Reading a nanobody interface on an Hpt domain

A phenylalanine on one helix, flanked by leucines and isoleucines and close to a loop with two aspartates, marks this site on an Hpt domain-containing protein from Flavobacterium sp. The binder is a nanobody. Every structure and binding outcome here is predicted by computation; none is measured.

Target sequence: MAINYNLAKVFALADGDTDFVLKIARIFVEDVPKDLKELEKAIKQKKYEEAFLFAHKIKPSLELFGMLITHDDIILIESWAQLKGKRKEIAATFDSIKIQIGKAIKEIKKDYSIQ

Starting nanobody: EVQLVESGGGLVQPGGSLRLSCAASGRTYILKQMAWFRQAPGQEREFVAGIIITFGIKLYADSVRGRFTNSRDNSKNTLYLQMNSLRAEDTAVYYCAATPSYVSVKKIDDDKFDYWGQGTLVTVSS

Numbering is sequential along each chain, not by an antibody scheme. Swaps are always in the nanobody, and each candidate is made from, and compared with, the best design so far.

Candidate 1. CDR2's F55 rests against target I24, I27, F28, S61 and F65. What does F55Y do? Prediction: The modelled interaction gets weaker. Tyrosine hydrogen-bonds to S61 and reaches L64 but loses F28 and F65, suggesting that a hydroxyl fits poorly in this largely nonpolar patch.

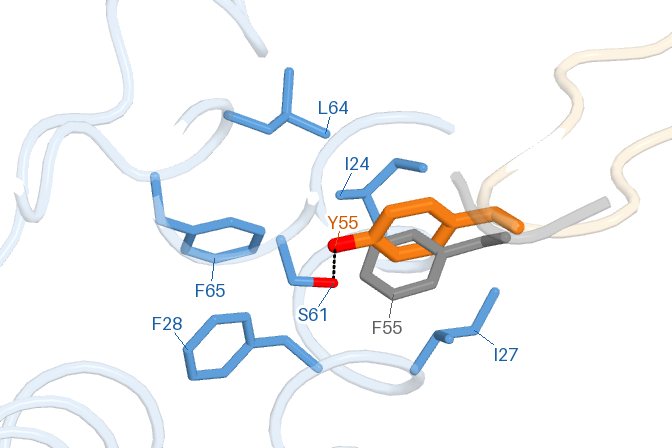
F55Y beside target I24, I27, F28, S61, L64 and F65, with the old side chain gray, the new one orange and the target blue. Here and below, any dashes link polar atoms that lie close in one sampled model; the discussion ignores those that don't recur across predictions.

Candidate 2. CDR3's S104 touches and hydrogen-bonds to target D15. How does S104N compare? Prediction: It is expected to be a stronger binder and is carried forward. Asparagine keeps D15 and adds a hydrogen bond to the target's A12 backbone, probably because its longer amide can bridge both. Nanobody Y29 and L59 also gain contacts.

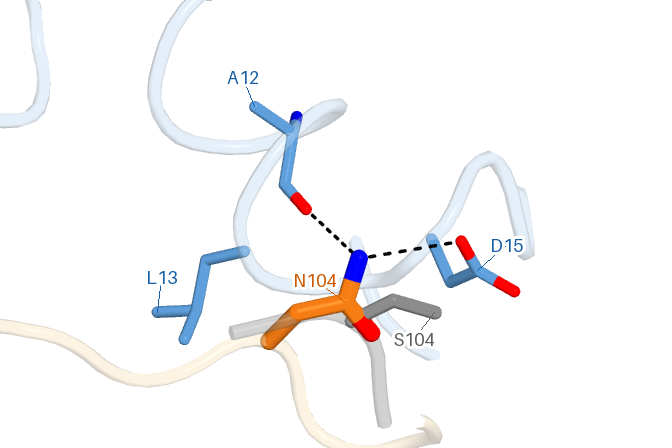
S104N with target A12, L13 and D15.

Candidate 3. Y29 in CDR1 contacts target H56; in CDR2, I52 meets L13 and F20, and L59 meets F20; Y102 in CDR3 lies on L13 and L64. What follows from Y29R+I52F+L59I+Y102L? Prediction: The modelled interaction gets much weaker, with no reliable placement of the nanobody. Four contacts are reshaped together, so the cause is unresolved.

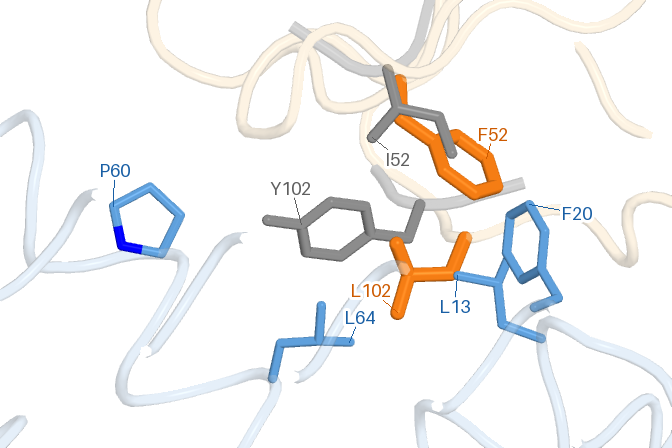
I52F and Y102L near target L13, F20, P60 and L64.

Candidate 4. K32 grazes target P60 and E63, N104 bridges A12 and D15, V105 sits on L13, A14 and F20, and D109 has no lasting partner. How does K32D+N104S+V105I+D109E fare? Prediction: A much weaker binder is expected. I105 retains valine's backbone hydrogen bond to L13 and adds D17, but S104 loses A12 and D32 makes no stable contact. The lost bond and an acid near E63 may both contribute.

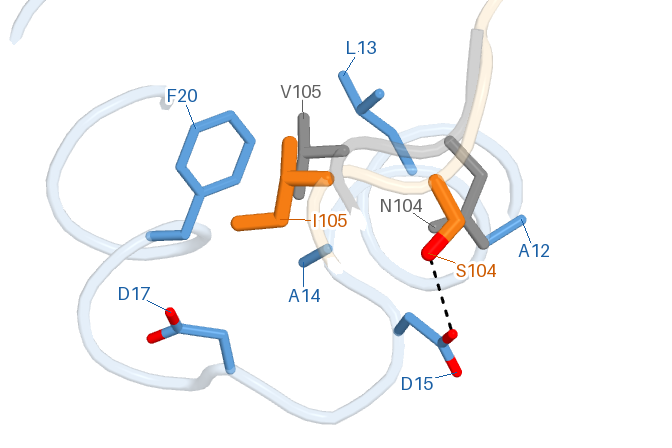
V105I and N104S with target A12, L13, A14, D15, D17 and F20.

Candidate 5. I30 brushes target H56, while Y102 lies against L13 and L64. What about I30V+Y102F? Prediction: The modelled interaction gets stronger, and both swaps are kept. V30 stays marginal, whereas F102 adds P60. A ring without a hydroxyl plausibly suits these nonpolar neighbours, though neither swap is tried alone.

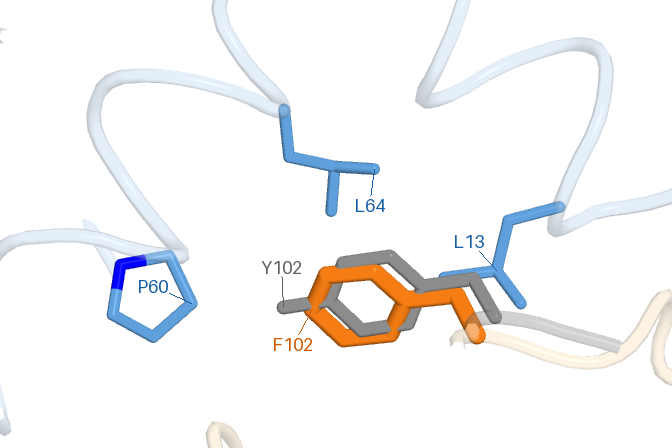
Y102F against target L13, P60 and L64.

Candidate 6. K32 touches target P60, I52 meets L13 and F20, I57 covers F20, K23 and I27, and F102 spans L13, P60 and L64. What is the effect of K32R+I52K+I57V+F102S? Prediction: This is expected to be a far weaker binder, and no dependable complex emerges. Putting a charge beside F20 and removing the ring at 102 could each undermine hydrophobic packing.

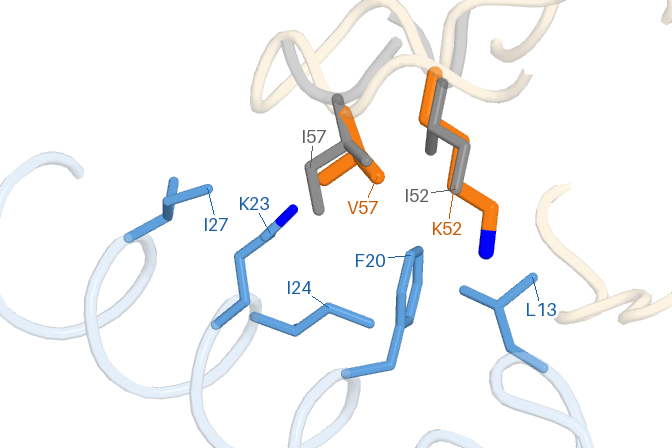
I57V and I52K, overlaid on the earlier design's pose, with target L13, F20, K23, I24 and I27.

Candidate 7. CDR2's I57 lies on target F20, K23 and I27, and CDR3's K106 touches D15. Where does I57P+K106Y lead? Prediction: The modelled interaction gets far weaker. P57 adds I24, and Y106 touches A14, D15 and D17, hydrogen-bonding to the last, so the contacts do not explain the drop. Proline may strain the loop, or the lysine's charge may be missed beside the aspartates.

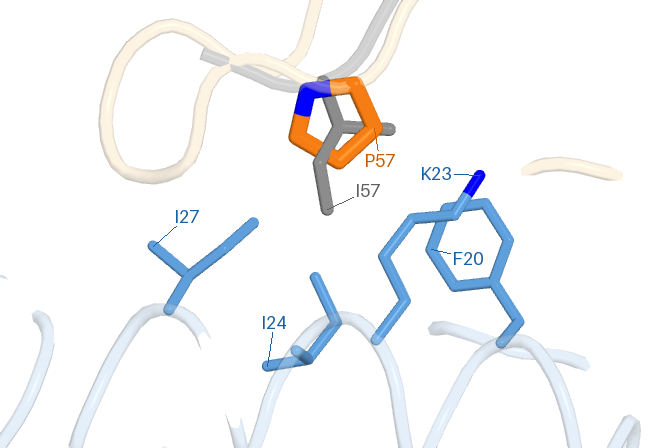
I57P with target F20, K23, I24 and I27.

Candidate 8. I57 has target K23 as a neighbour, along with F20 and I27. What does I57D do? Prediction: Expect a much weaker binder. Aspartate forms a salt bridge with K23 and still touches F20, but loses I27; nanobody F55 also loses F65, and L59 loses F20. This single swap suggests that the ion pair cannot repay the lost nonpolar packing.

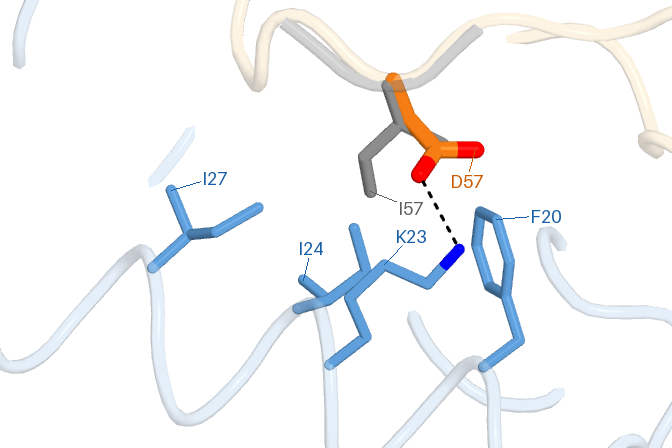
I57D with target F20, K23, I24 and I27.

Candidate 9. K32 touches target P60, S101 has no regular contact, N104 bonds to A12 and D15, and K106 touches D15. How does K32A+S101K+N104D+K106Y compare? Prediction: The modelled interaction is much weaker. A32 loses P60, and Y106 again bonds to D17. D104 gives up both hydrogen bonds and sets a negative charge near D15, making repulsion one likely contributor.

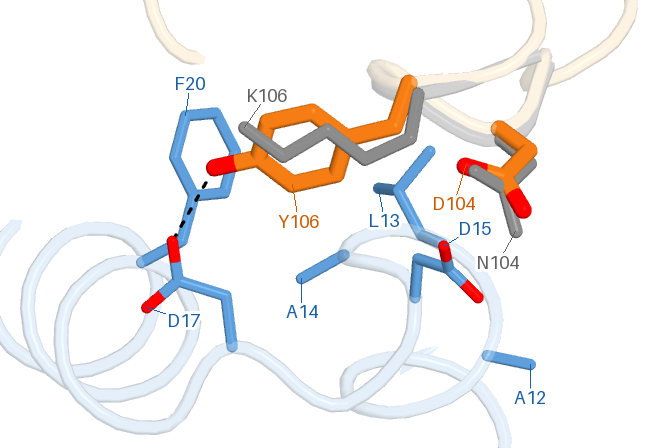
N104D and K106Y near target A12, L13, A14, D15, D17 and F20.

Candidate 10. In CDR3, F102 covers target L13, P60 and L64, while V103 only skims L13. What comes of F102I+V103P? Prediction: A far weaker binder is expected, with its position on the target uncertain. Isoleucine may not replace the broad ring, and proline may distort the loop.

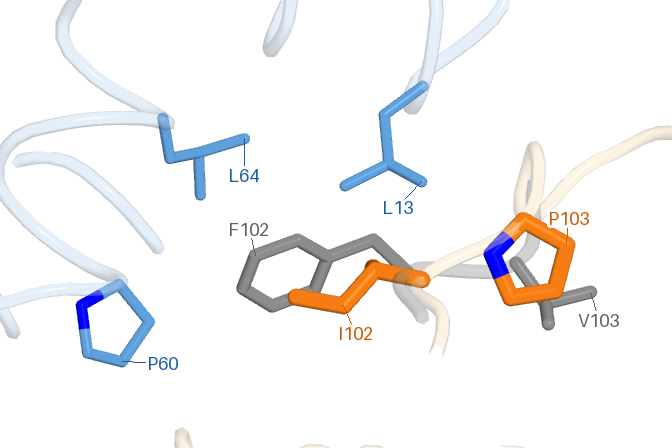
F102I and V103P near target L13, P60 and L64.

Candidate 11. I57 contacts target F20, K23 and I27; V105 contacts L13, A14 and F20 and pairs its backbone with that of L13. How does I57L+V105D fare? Prediction: The modelled interaction gets much weaker, and no trustworthy pose is found. An acid among nonpolar residues and near the target's aspartates is the likelier culprit, but leucine is not cleared.

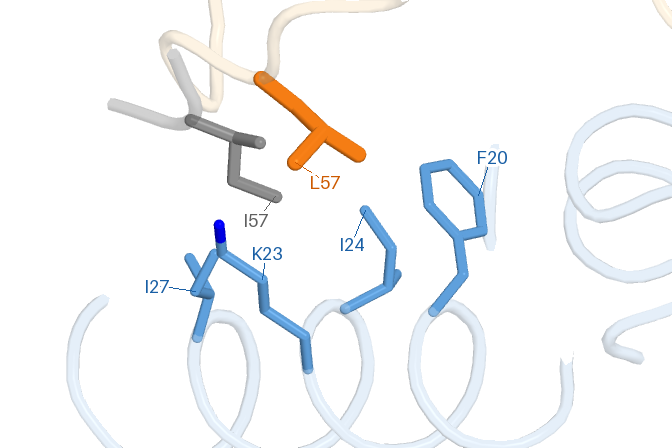
I57L with target F20, K23, I24 and I27.

Candidate 12. Y29 now lies on target F52, L53 and H56. In CDR2, I52 meets L13 and F20, F55 meets I24, I27, L64 and F65, and I57 meets F20, K23 and I27. What does Y29Q+I52D+F55Y+I57G bring? Prediction: It is expected to be a much weaker binder, without a well-defined complex. All four swaps add polarity or remove bulk, which probably erodes the hydrophobic interface.

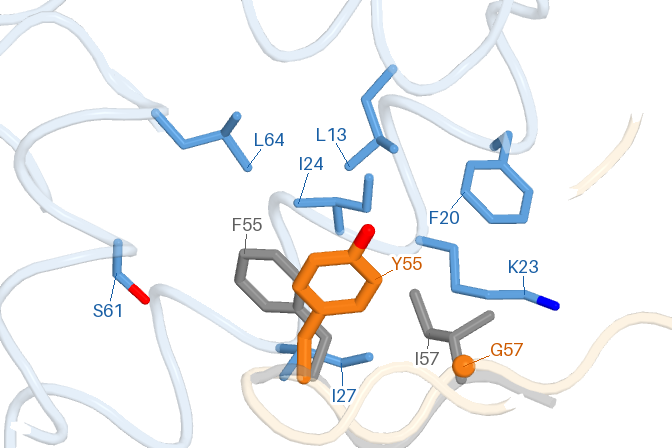
F55Y and I57G, overlaid on the earlier design's pose, with target L13, F20, K23, I24, I27, S61 and L64.

Candidate 13. CDR2's I53 has no lasting contact with the target. What does I53V do? Prediction: The modelled interaction is about the same, and the swap is not kept. Valine also makes no stable contact, so one carbon fewer seems to matter little.

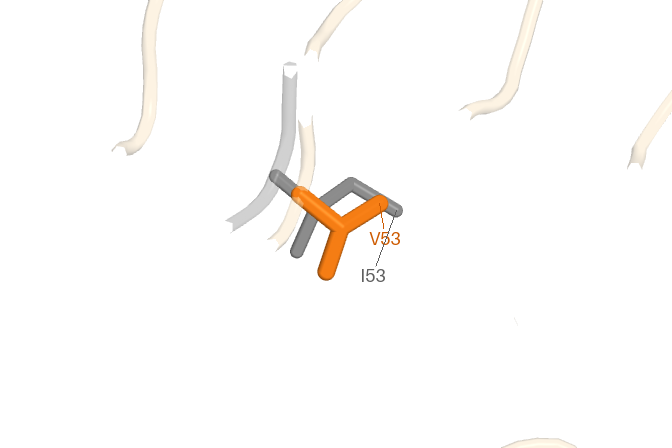
I53V, with no target residue close enough to draw.

Candidate 14. CDR2's T54 touches target P60, and N104 links A12 and D15. What follows from T54D+N104S? Prediction: The expected result is a far weaker binder. D54 still touches P60, but S104 loses A12. Nanobody Y29 loses target F52 and H56, while K32 trades P60 for a salt bridge with E63. The missing hydrogen bond fits candidate 2, though the new acid may share responsibility.

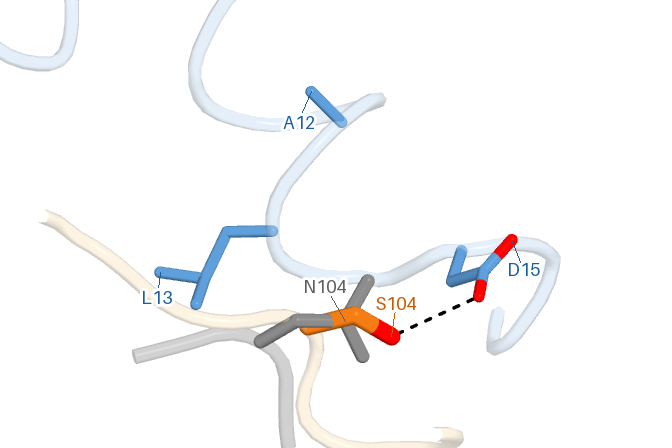
N104S with target A12, L13 and D15.

Candidate 15. CDR3's P100 has no regular partner on the target. How does P100T compare? Prediction: Modelled binding is essentially unchanged, so proline stays. Threonine finds no partner either, and the loop apparently manages without proline's rigidity.

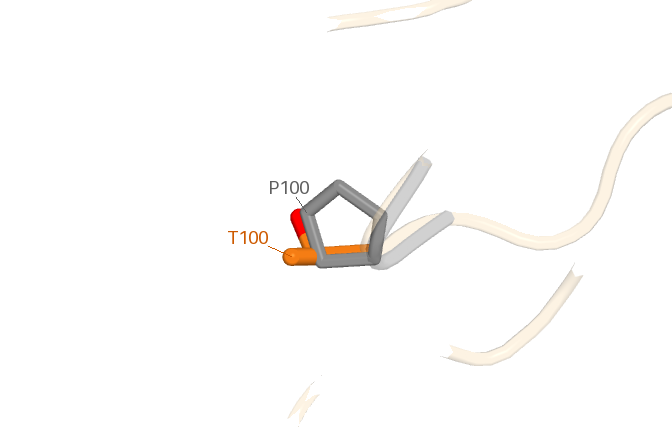
P100T, with no target residue near enough to show.

Candidate 16. I52 sits against target L13 and F20, while K58, S101 and D109 lack lasting contacts. What is the effect of I52L+K58P+S101D+D109E? Prediction: The modelled interaction gets stronger, and all four swaps are kept. L52 retains both partners, the other three still make no stable contact, and nanobody K106 gains a salt bridge with target D17. Better leucine fit or a shift in loop shape could be responsible, but no swap can be singled out.

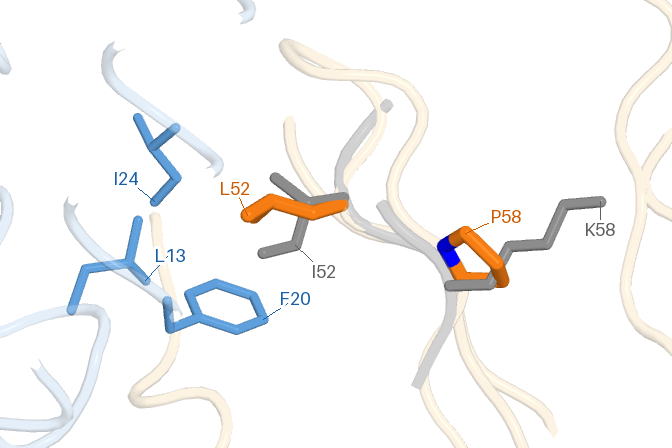
I52L and K58P near target L13, F20 and I24.

Candidate 16 is the best overall. It carries I30V+I52L+K58P+S101D+Y102F+S104N+D109E, has a confidently modelled interface, and is expected to be a far stronger binder than the start.

Final nanobody: EVQLVESGGGLVQPGGSLRLSCAASGRTYVLKQMAWFRQAPGQEREFVAGILITFGIPLYADSVRGRFTNSRDNSKNTLYLQMNSLRAEDTAVYYCAATPDFVNVKKIEDDKFDYWGQGTLVTVSS

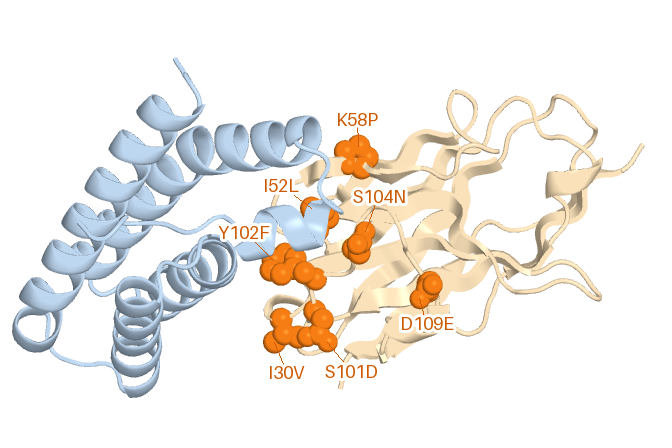
The whole final complex, with the target pale blue, the nanobody pale orange and side chains that differ from the start as orange spheres.

The predictions favor nonpolar coverage of the target's helices. Aliphatic side chains at nanobody positions 52, 57, 59 and 105 surround target F20, and V105 also pairs its backbone with L13. Phenylalanine at 55 covers I24, I27, L64 and F65, another at 102 covers L13, P60 and L64, and Y29 rests on target F52, L53 and H56. At the acidic loop, the favored design uses a neutral amide at 104 to bridge A12 and D15, with lysines at 106 and 107 pairing with D17 and D15, respectively.

The clearest things to avoid, each shown by a single swap, are tyrosine at 55, aspartate at 57 and serine at 104. Combined swaps argue less directly against charge at 52, acids at 104 or 105, tyrosine at 106 and loss of the ring at 102. In these models, a new hydrogen bond or salt bridge does not make up for lost hydrophobic packing.